Q: The target is acyl carrier protein from Strongylidae, possibly just one domain of it, and the binder is a minibinder.

Target sequence: MSGKVLCFWLIWFSQVEVFGPFDPPKQLTFKQVEERVLKAIRAWDRFPADKETLLKLEADFSKDLGFDSLDQVEIMMAVEDEFGFEIPLEDSEKLKTPRDVFKYVCEREDVFE

Starting binder sequence: SPEEDYIFLLSMIKNIYRKAKKKGLPELKDEIREVFSEKLKEFEENPDTMEEFLEVLQEYREIVNRAQ

Computed backbone of the complex, before any changes:
Amino acid sequence: MSGKVLCFWLIWFSQVEVFGPFDPPKQLTFKQVEERVLKAIRAWDRFPADKETLLKLEADFSKDLGFDSLDQVEIMMAVEDEFGFEIPLEDSEKLKTPRDVFKYVCEREDVFE
Amino acid sequence: SPEEDYIFLLSMIKNIYRKAKKKGLPELKDEIREVFSEKLKEFEENPDTMEEFLEVLQEYREIVNRAQ
């Protein structure tokens, strides 16, 4: 046992690809924000299961999904919980689609691609 | 304006609802939803109902604050 085993570890470590194969991104990507926004909306405890296939980035919460104002407040609270920040109602009332929420979150989190 | 008042009332509902959720009060959370869904409809039809709306909001704020 001894120094030969130690040298083997050093040689193998230098030859093993170790640079960042699973380093998580230091910041969110567009794809990660999109996935988490949709995840947060589906996590709303009153989300209707029969509308899961209708939940697209372009789906209007009111016109396409049939959610009222209080539903939309609860959806935005689920988004707040997912990302760990509050969205003032003044801002959230302007977010009509998951794409609008995605853009808002990207701006808030300084995500640019 | 009625639109600004509506957003204000929604924000008050959000605050009460969030506190009930944080305290783990699912039955109260559901009651708040039910009561204020109806109050929002009444306000949309007649903004003069705002004073009663605010009274009900204050009642639920006190209920949530005392609950445990």

A: All structures and outcomes here are computed rather than measured, with each change in binding reflecting how a model judges that variant's interface.

Q: Is Y17V/K29A/L40H in the binder predicted to be enhancing, neutral or detrimental for affinity?

A: Strongly detrimental. Binder Y17 hydrogen-bonds to target E74 and lies against E74 and M77, whereas the short valine only grazes E74. Alanine gives up K29's salt bridge to target D45, and histidine loses L40's faint touch on target L70. Binder R33 also lets go of target D68 and D71. The cost is probably shared among these losses.

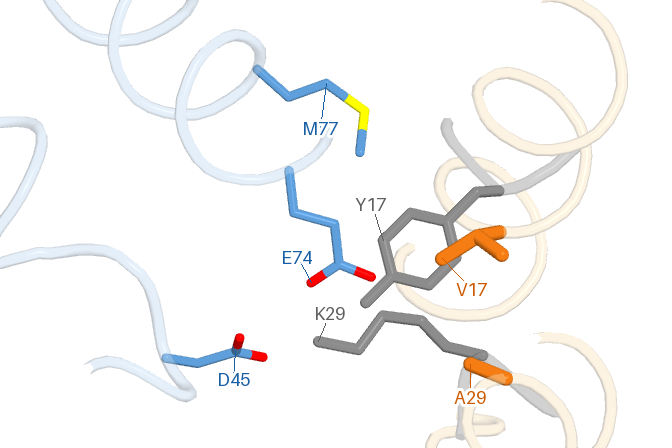
Y17V and K29A near target D45, E74 and M77, with old side chains gray, new ones orange and target residues blue. Here and below, any dashes link polar atoms that lie close in one sampled model; the text counts only contacts that most of the models share.

Q: Is the Y17W/R18G/R33D variant expected to hold the target more tightly?

A: Seemingly not; its predicted grip loosens drastically, and the model cannot place it reliably. In the starting design, binder R18 pairs with target E80, and R33 with target D68, D71 and E74. Glycine removes one positive charge and aspartate reverses the other, plausibly a poor match for this acidic surface. The tryptophan's part is unclear.

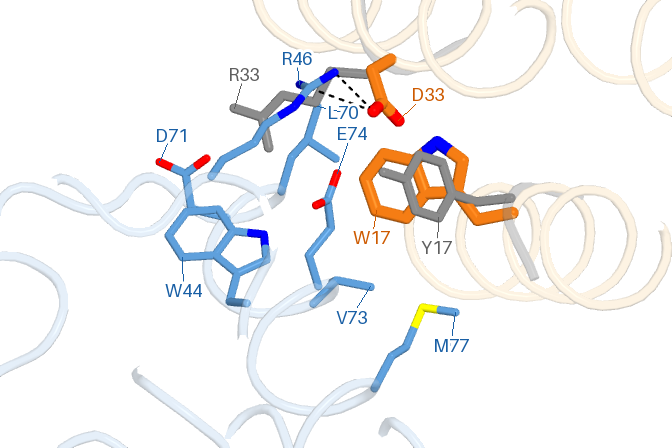
R33D and Y17W with target R46, L70, D71, E74 and M77.

Q: True or false: K14W/R18H/K29Y strengthens predicted binding.

A: False; predicted binding gets much weaker. Binder K14, on the first helix, lies across target V73 and M77, pairs with E80 and hydrogen-bonds to the I87 backbone. Tryptophan finds greasy contacts with target V73, I87 and L89 but loses those polar links. Binder H18 hydrogen-bonds to E80 in place of a salt bridge, and Y29 abandons target D45. Added bulk apparently cannot replace the charge pairing.

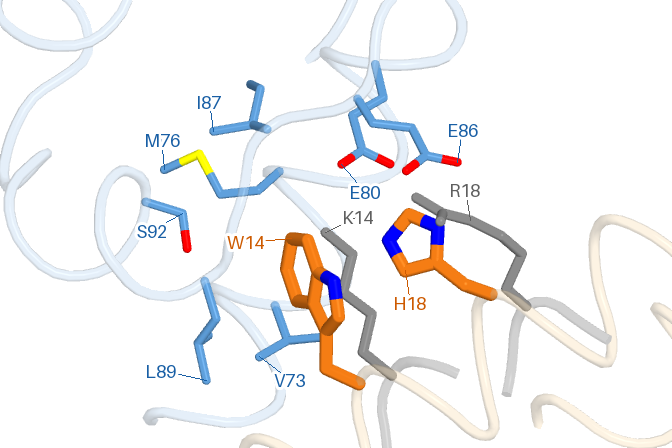
K14W and R18H with target V73, E80, E86, I87 and L89.

Q: How would you classify the predicted effect of L10Y/R33Y?

A: Highly detrimental. Binder L10 nestles among target S69, V73 and L89. Tyrosine keeps the latter two and reaches the I87 backbone, while binder Y33 trades arginine's salt bridges for a hydrogen bond to target D71. The binder shifts, parting its I7 from target E93 and its K14 from V73, and breaking Y6's hydrogen bond to S69. The rings may not fit the original arrangement.

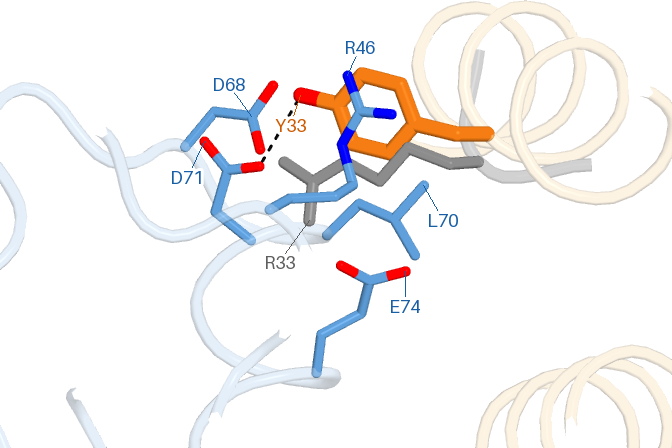
R33Y with target R46, D68, L70, D71 and E74, the old binder laid onto the new pose.

Q: Does the Y6R/R61K variant cling more tightly in the model?

A: Seemingly not; its predicted grip stays similar. Binder position 6 exchanges a hydrogen bond to target S69 for a salt bridge to E93, while binder I7 loses touch with E93. These changes may offset each other. Position 61, on the third helix, stays off the target.

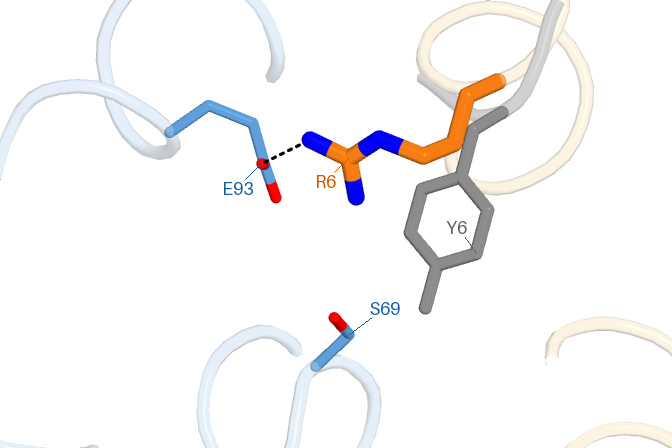
Y6R with target S69 and E93.

Q: True or false: I16P/E27A/S37M improves computed binding.

A: False; computed binding falls sharply, and the contacts don't explain it. Binder positions 16 and 27 have no lasting contact before or after, and M37 settles against target L70, which serine only brushed. Proline within the first helix is a reasonable suspect, since it disrupts helical backbone hydrogen bonding.

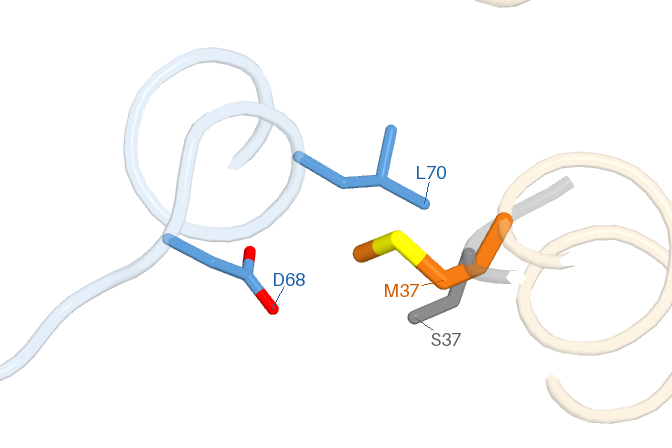
S37M with target D68 and L70.

Q: Is L10T/R18H expected to be enhancing, neutral or detrimental?

A: Severely detrimental. The smaller, more polar threonine only skims target V73, losing leucine's contacts with S69 and L89. Binder H18 still rests on target M77 but has no salt bridge to E80. Either loss could be responsible.

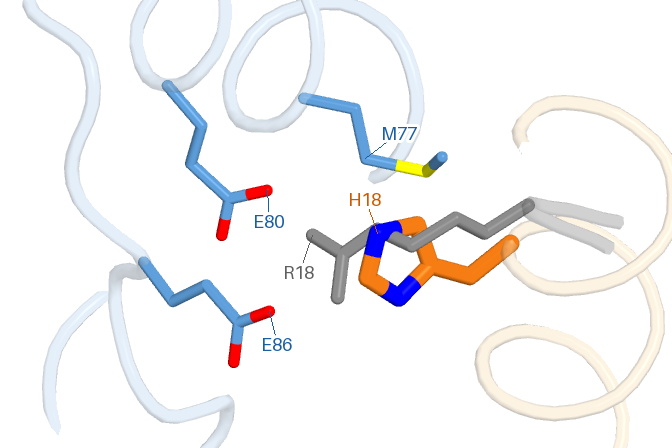
R18H with target M77, E80 and E86.

Q: Is the R18D/K21F variant predicted to hold on more firmly?

A: Seemingly not; its predicted hold is far weaker, with no dependable docked arrangement. Binder R18 and K21 normally pair with target E80 and D81. The swaps remove both positive charges and would put a carboxylate near those acids, where repulsion is likely.

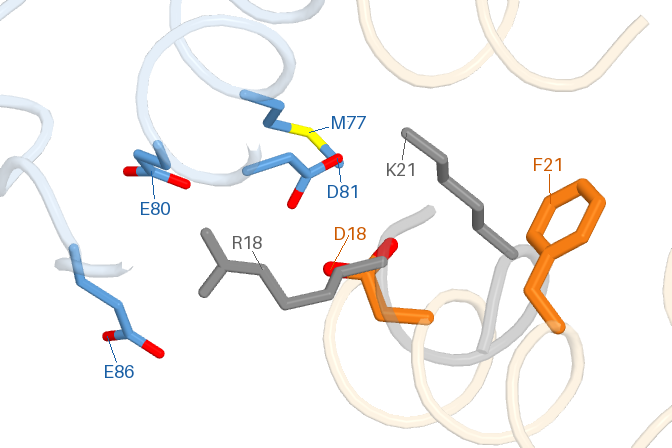
R18D and K21F with target M77, E80, D81 and E86, the variant laid onto the earlier design's pose.

Q: True or false: L10V/Y17S strengthens binding in the model.

A: False; modelled binding gets weaker. Binder V10 retains target V73 and L89 but not S69, and S17 loses tyrosine's hold on E74 and M77. Binder Y6 and K14 also lose their hydrogen bonds to target S69 and the I87 backbone. New contacts, including binder S37 with target D68 and L70, seem insufficient to offset the smaller side chains.

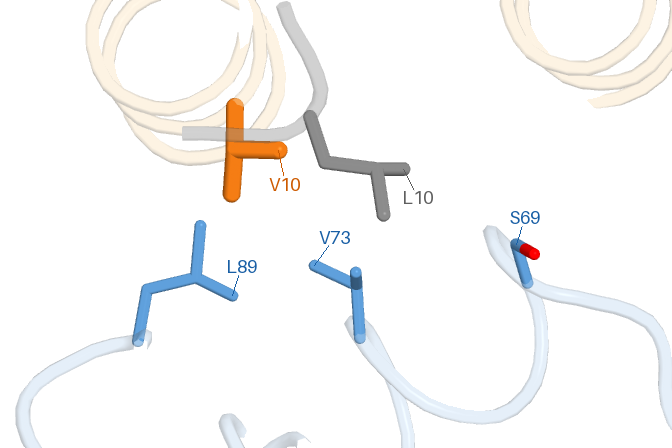
L10V with target S69, V73 and L89.

Q: How does the predicted effect of Y6L/S11L/R33Q classify?

A: Detrimental. Binder L6 loses target S69, and L11 touches target L89 more faintly than serine did. Binder Q33 stays beside target R46 and hydrogen-bonds to E74, but gives up L70 and the salt bridges. Contact thins on both helices with little in return, which may explain the decline.

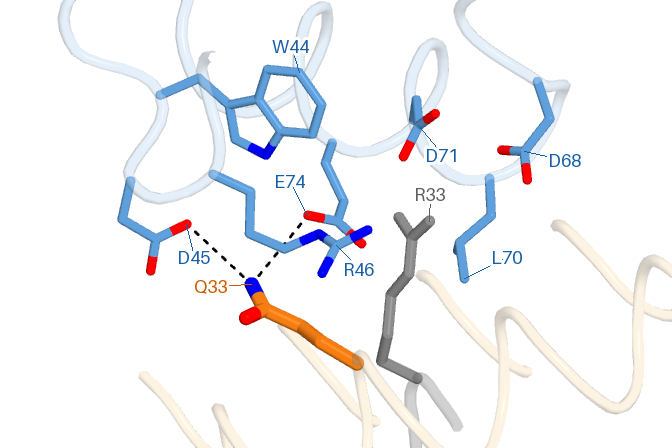
R33Q with target R46, D68, L70, D71 and E74.

Q: Should the R33I/S37Y variant grip the target more tightly?

A: Seemingly not; its computed grip is about the same. Binder I33 keeps only the contact with target R46, Y37 leans against target D68, and binder Y17 loses its hydrogen bond to E74. So R33's salt bridges are dispensable in this combination, perhaps because the new ring compensates or because a positive charge no longer sits beside target R46.

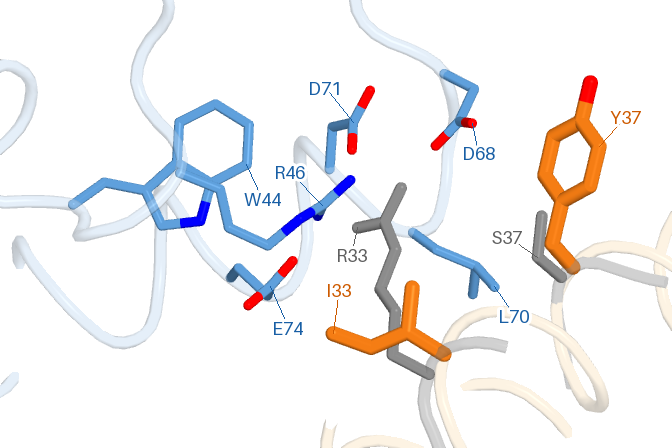
R33I and S37Y with target R46, D68, L70, D71 and E74.

Q: True or false: Y17Q/R18I/K21R raises predicted affinity.

A: False; predicted affinity drops a long way. All the new side chains touch target M77, and binder R21 preserves the salt bridge to D81. But Q17 loses target E74, and I18 cannot pair with E80. Covering the methionine apparently isn't enough without the aromatic ring and the neighbouring charge.

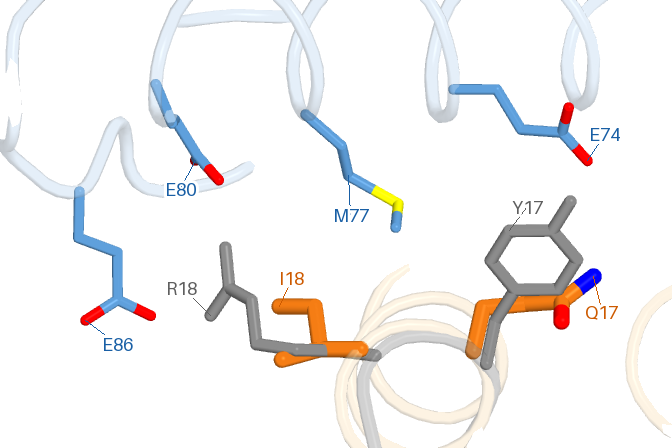
R18I and Y17Q with target E74, M77, E80 and E86.

Q: Is the computed effect of S11T/S37M enhancing, neutral or detrimental?

A: Enhancing, so both swaps carry forward into a new best design so far. Binder M37, on the second helix, lies against target D68 and L70, which serine hardly reached, while T11 only brushes L89. Binder I7 gains target E90, K14 gains L89, and Y17 gains L70 while losing its hydrogen bond to E74. Methionine's longer nonpolar chain is a plausible contributor, though it isn't tested alone. Its presence here also suggests that the earlier setback with S37M came from I16P or E27A.

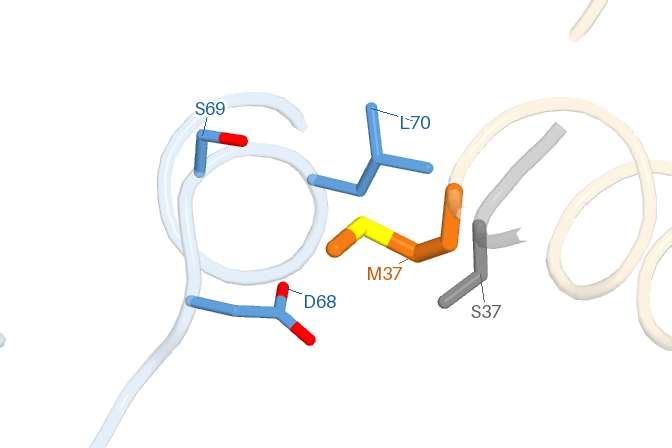
S37M with target D68, S69 and L70.

Q: Added to that design, is E3Y/Y17F/N65I predicted to tighten the hold?

A: Seemingly yes, and this becomes the best design so far. Binder E3 had no stable partner, whereas Y3 rests against target E93 and hydrogen-bonds to it, also removing a negative charge near that acid. Binder F17 keeps tyrosine's contacts with target L70, E74 and M77, suggesting that the ring matters more than the hydroxyl. Binder R18 gains a hydrogen bond to the M77 backbone, and I65 stays clear of the target. The credit cannot be assigned to one swap.

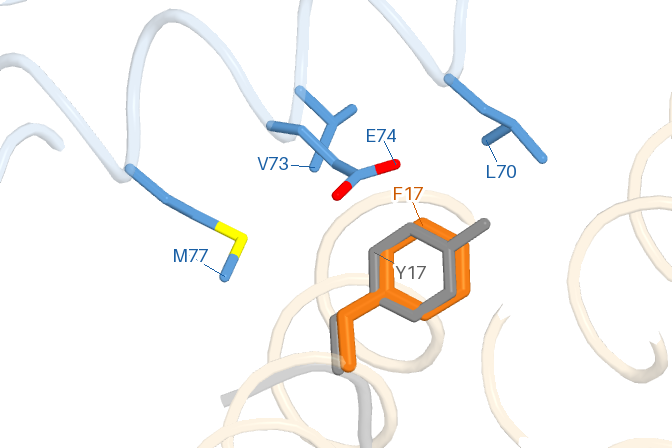
Y17F with target L70, V73, E74 and M77.

Q: True or false: I7V/K21N strengthens the predicted binding of the best design so far.

A: False; predicted binding is essentially unchanged, and neither swap is kept. Binder V7 holds target L89 and E90 but no longer reaches E93. Binder N21 loses the salt bridge to target D81, while R33 picks one up with E74. The lost contacts may be minor, or that gain may balance them.

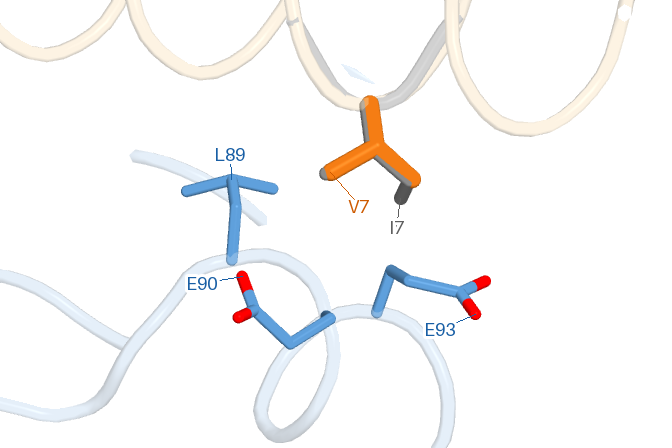
I7V with target L89, E90 and E93.

Q: How would you classify the expected effect of K29R/E34A/V64A?

A: Neutral, so the best design so far stands. Binder R29 keeps lysine's salt bridges, here to target D45 and E74. It also touches target R46, but the like charges may cancel any benefit. Binder F17 gains target V73, and positions 34 and 64 make no sustained contact either way.

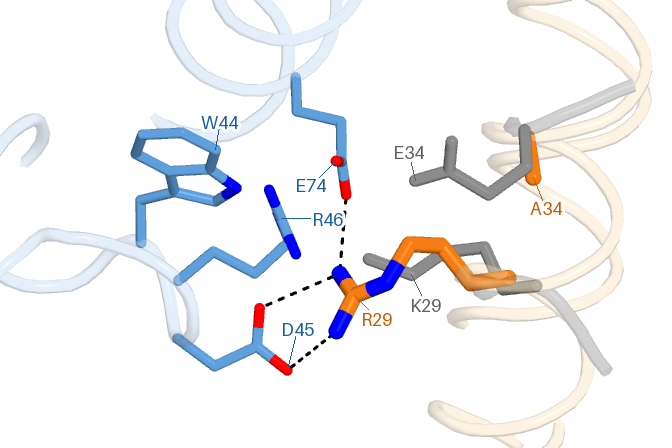
K29R and E34A with target W44, D45, R46 and E74.

Q: Which design comes out best overall?

A: The one carrying E3Y/S11T/Y17F/S37M/N65I, which has a confidently modelled interface and is predicted to bind better than the start.

Final binder sequence: SPYEDYIFLLTMIKNIFRKAKKKGLPELKDEIREVFMEKLKEFEENPDTMEEFLEVLQEYREIVIRAQ

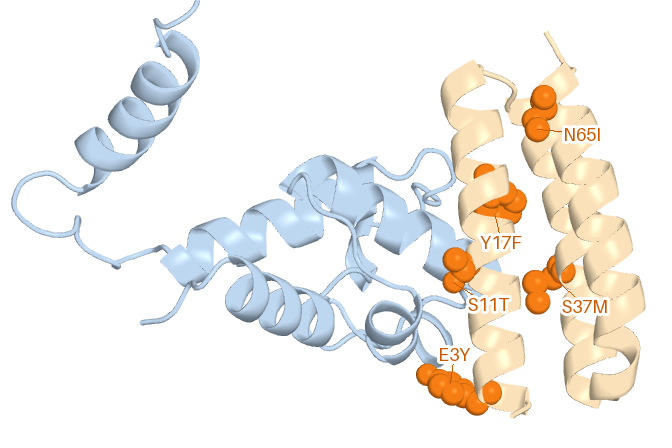
The final complex, with the target pale blue, the binder pale orange and side chains that differ from the start as orange spheres.

Q: What does this target want from a binder?

A: The predictions favor nonpolar contact with target L70, V73, M77 and L89, bordered by positive charges that meet its acids. On the binder's first helix, that means leucine at 10, a tyrosine or phenylalanine ring at 17, and K14 and R18 reaching target E80. Every variant departing from these fares worse, though always with other swaps present. Tyrosine at binder position 3, facing target E93, and methionine at 37, covering L70, each belong to a favored combination.

On the second helix, a positive side chain at 29 suits target D45 and E74, and R33 pairs with D68 and D71, although it can be replaced by isoleucine alongside Y37. Binder positions 6, 7 and 21 tolerate some change. The predictions argue against acidic residues at 18 or 33, smaller side chains at 10 or 17, bulky rings at 10 or 14, and proline within the first helix.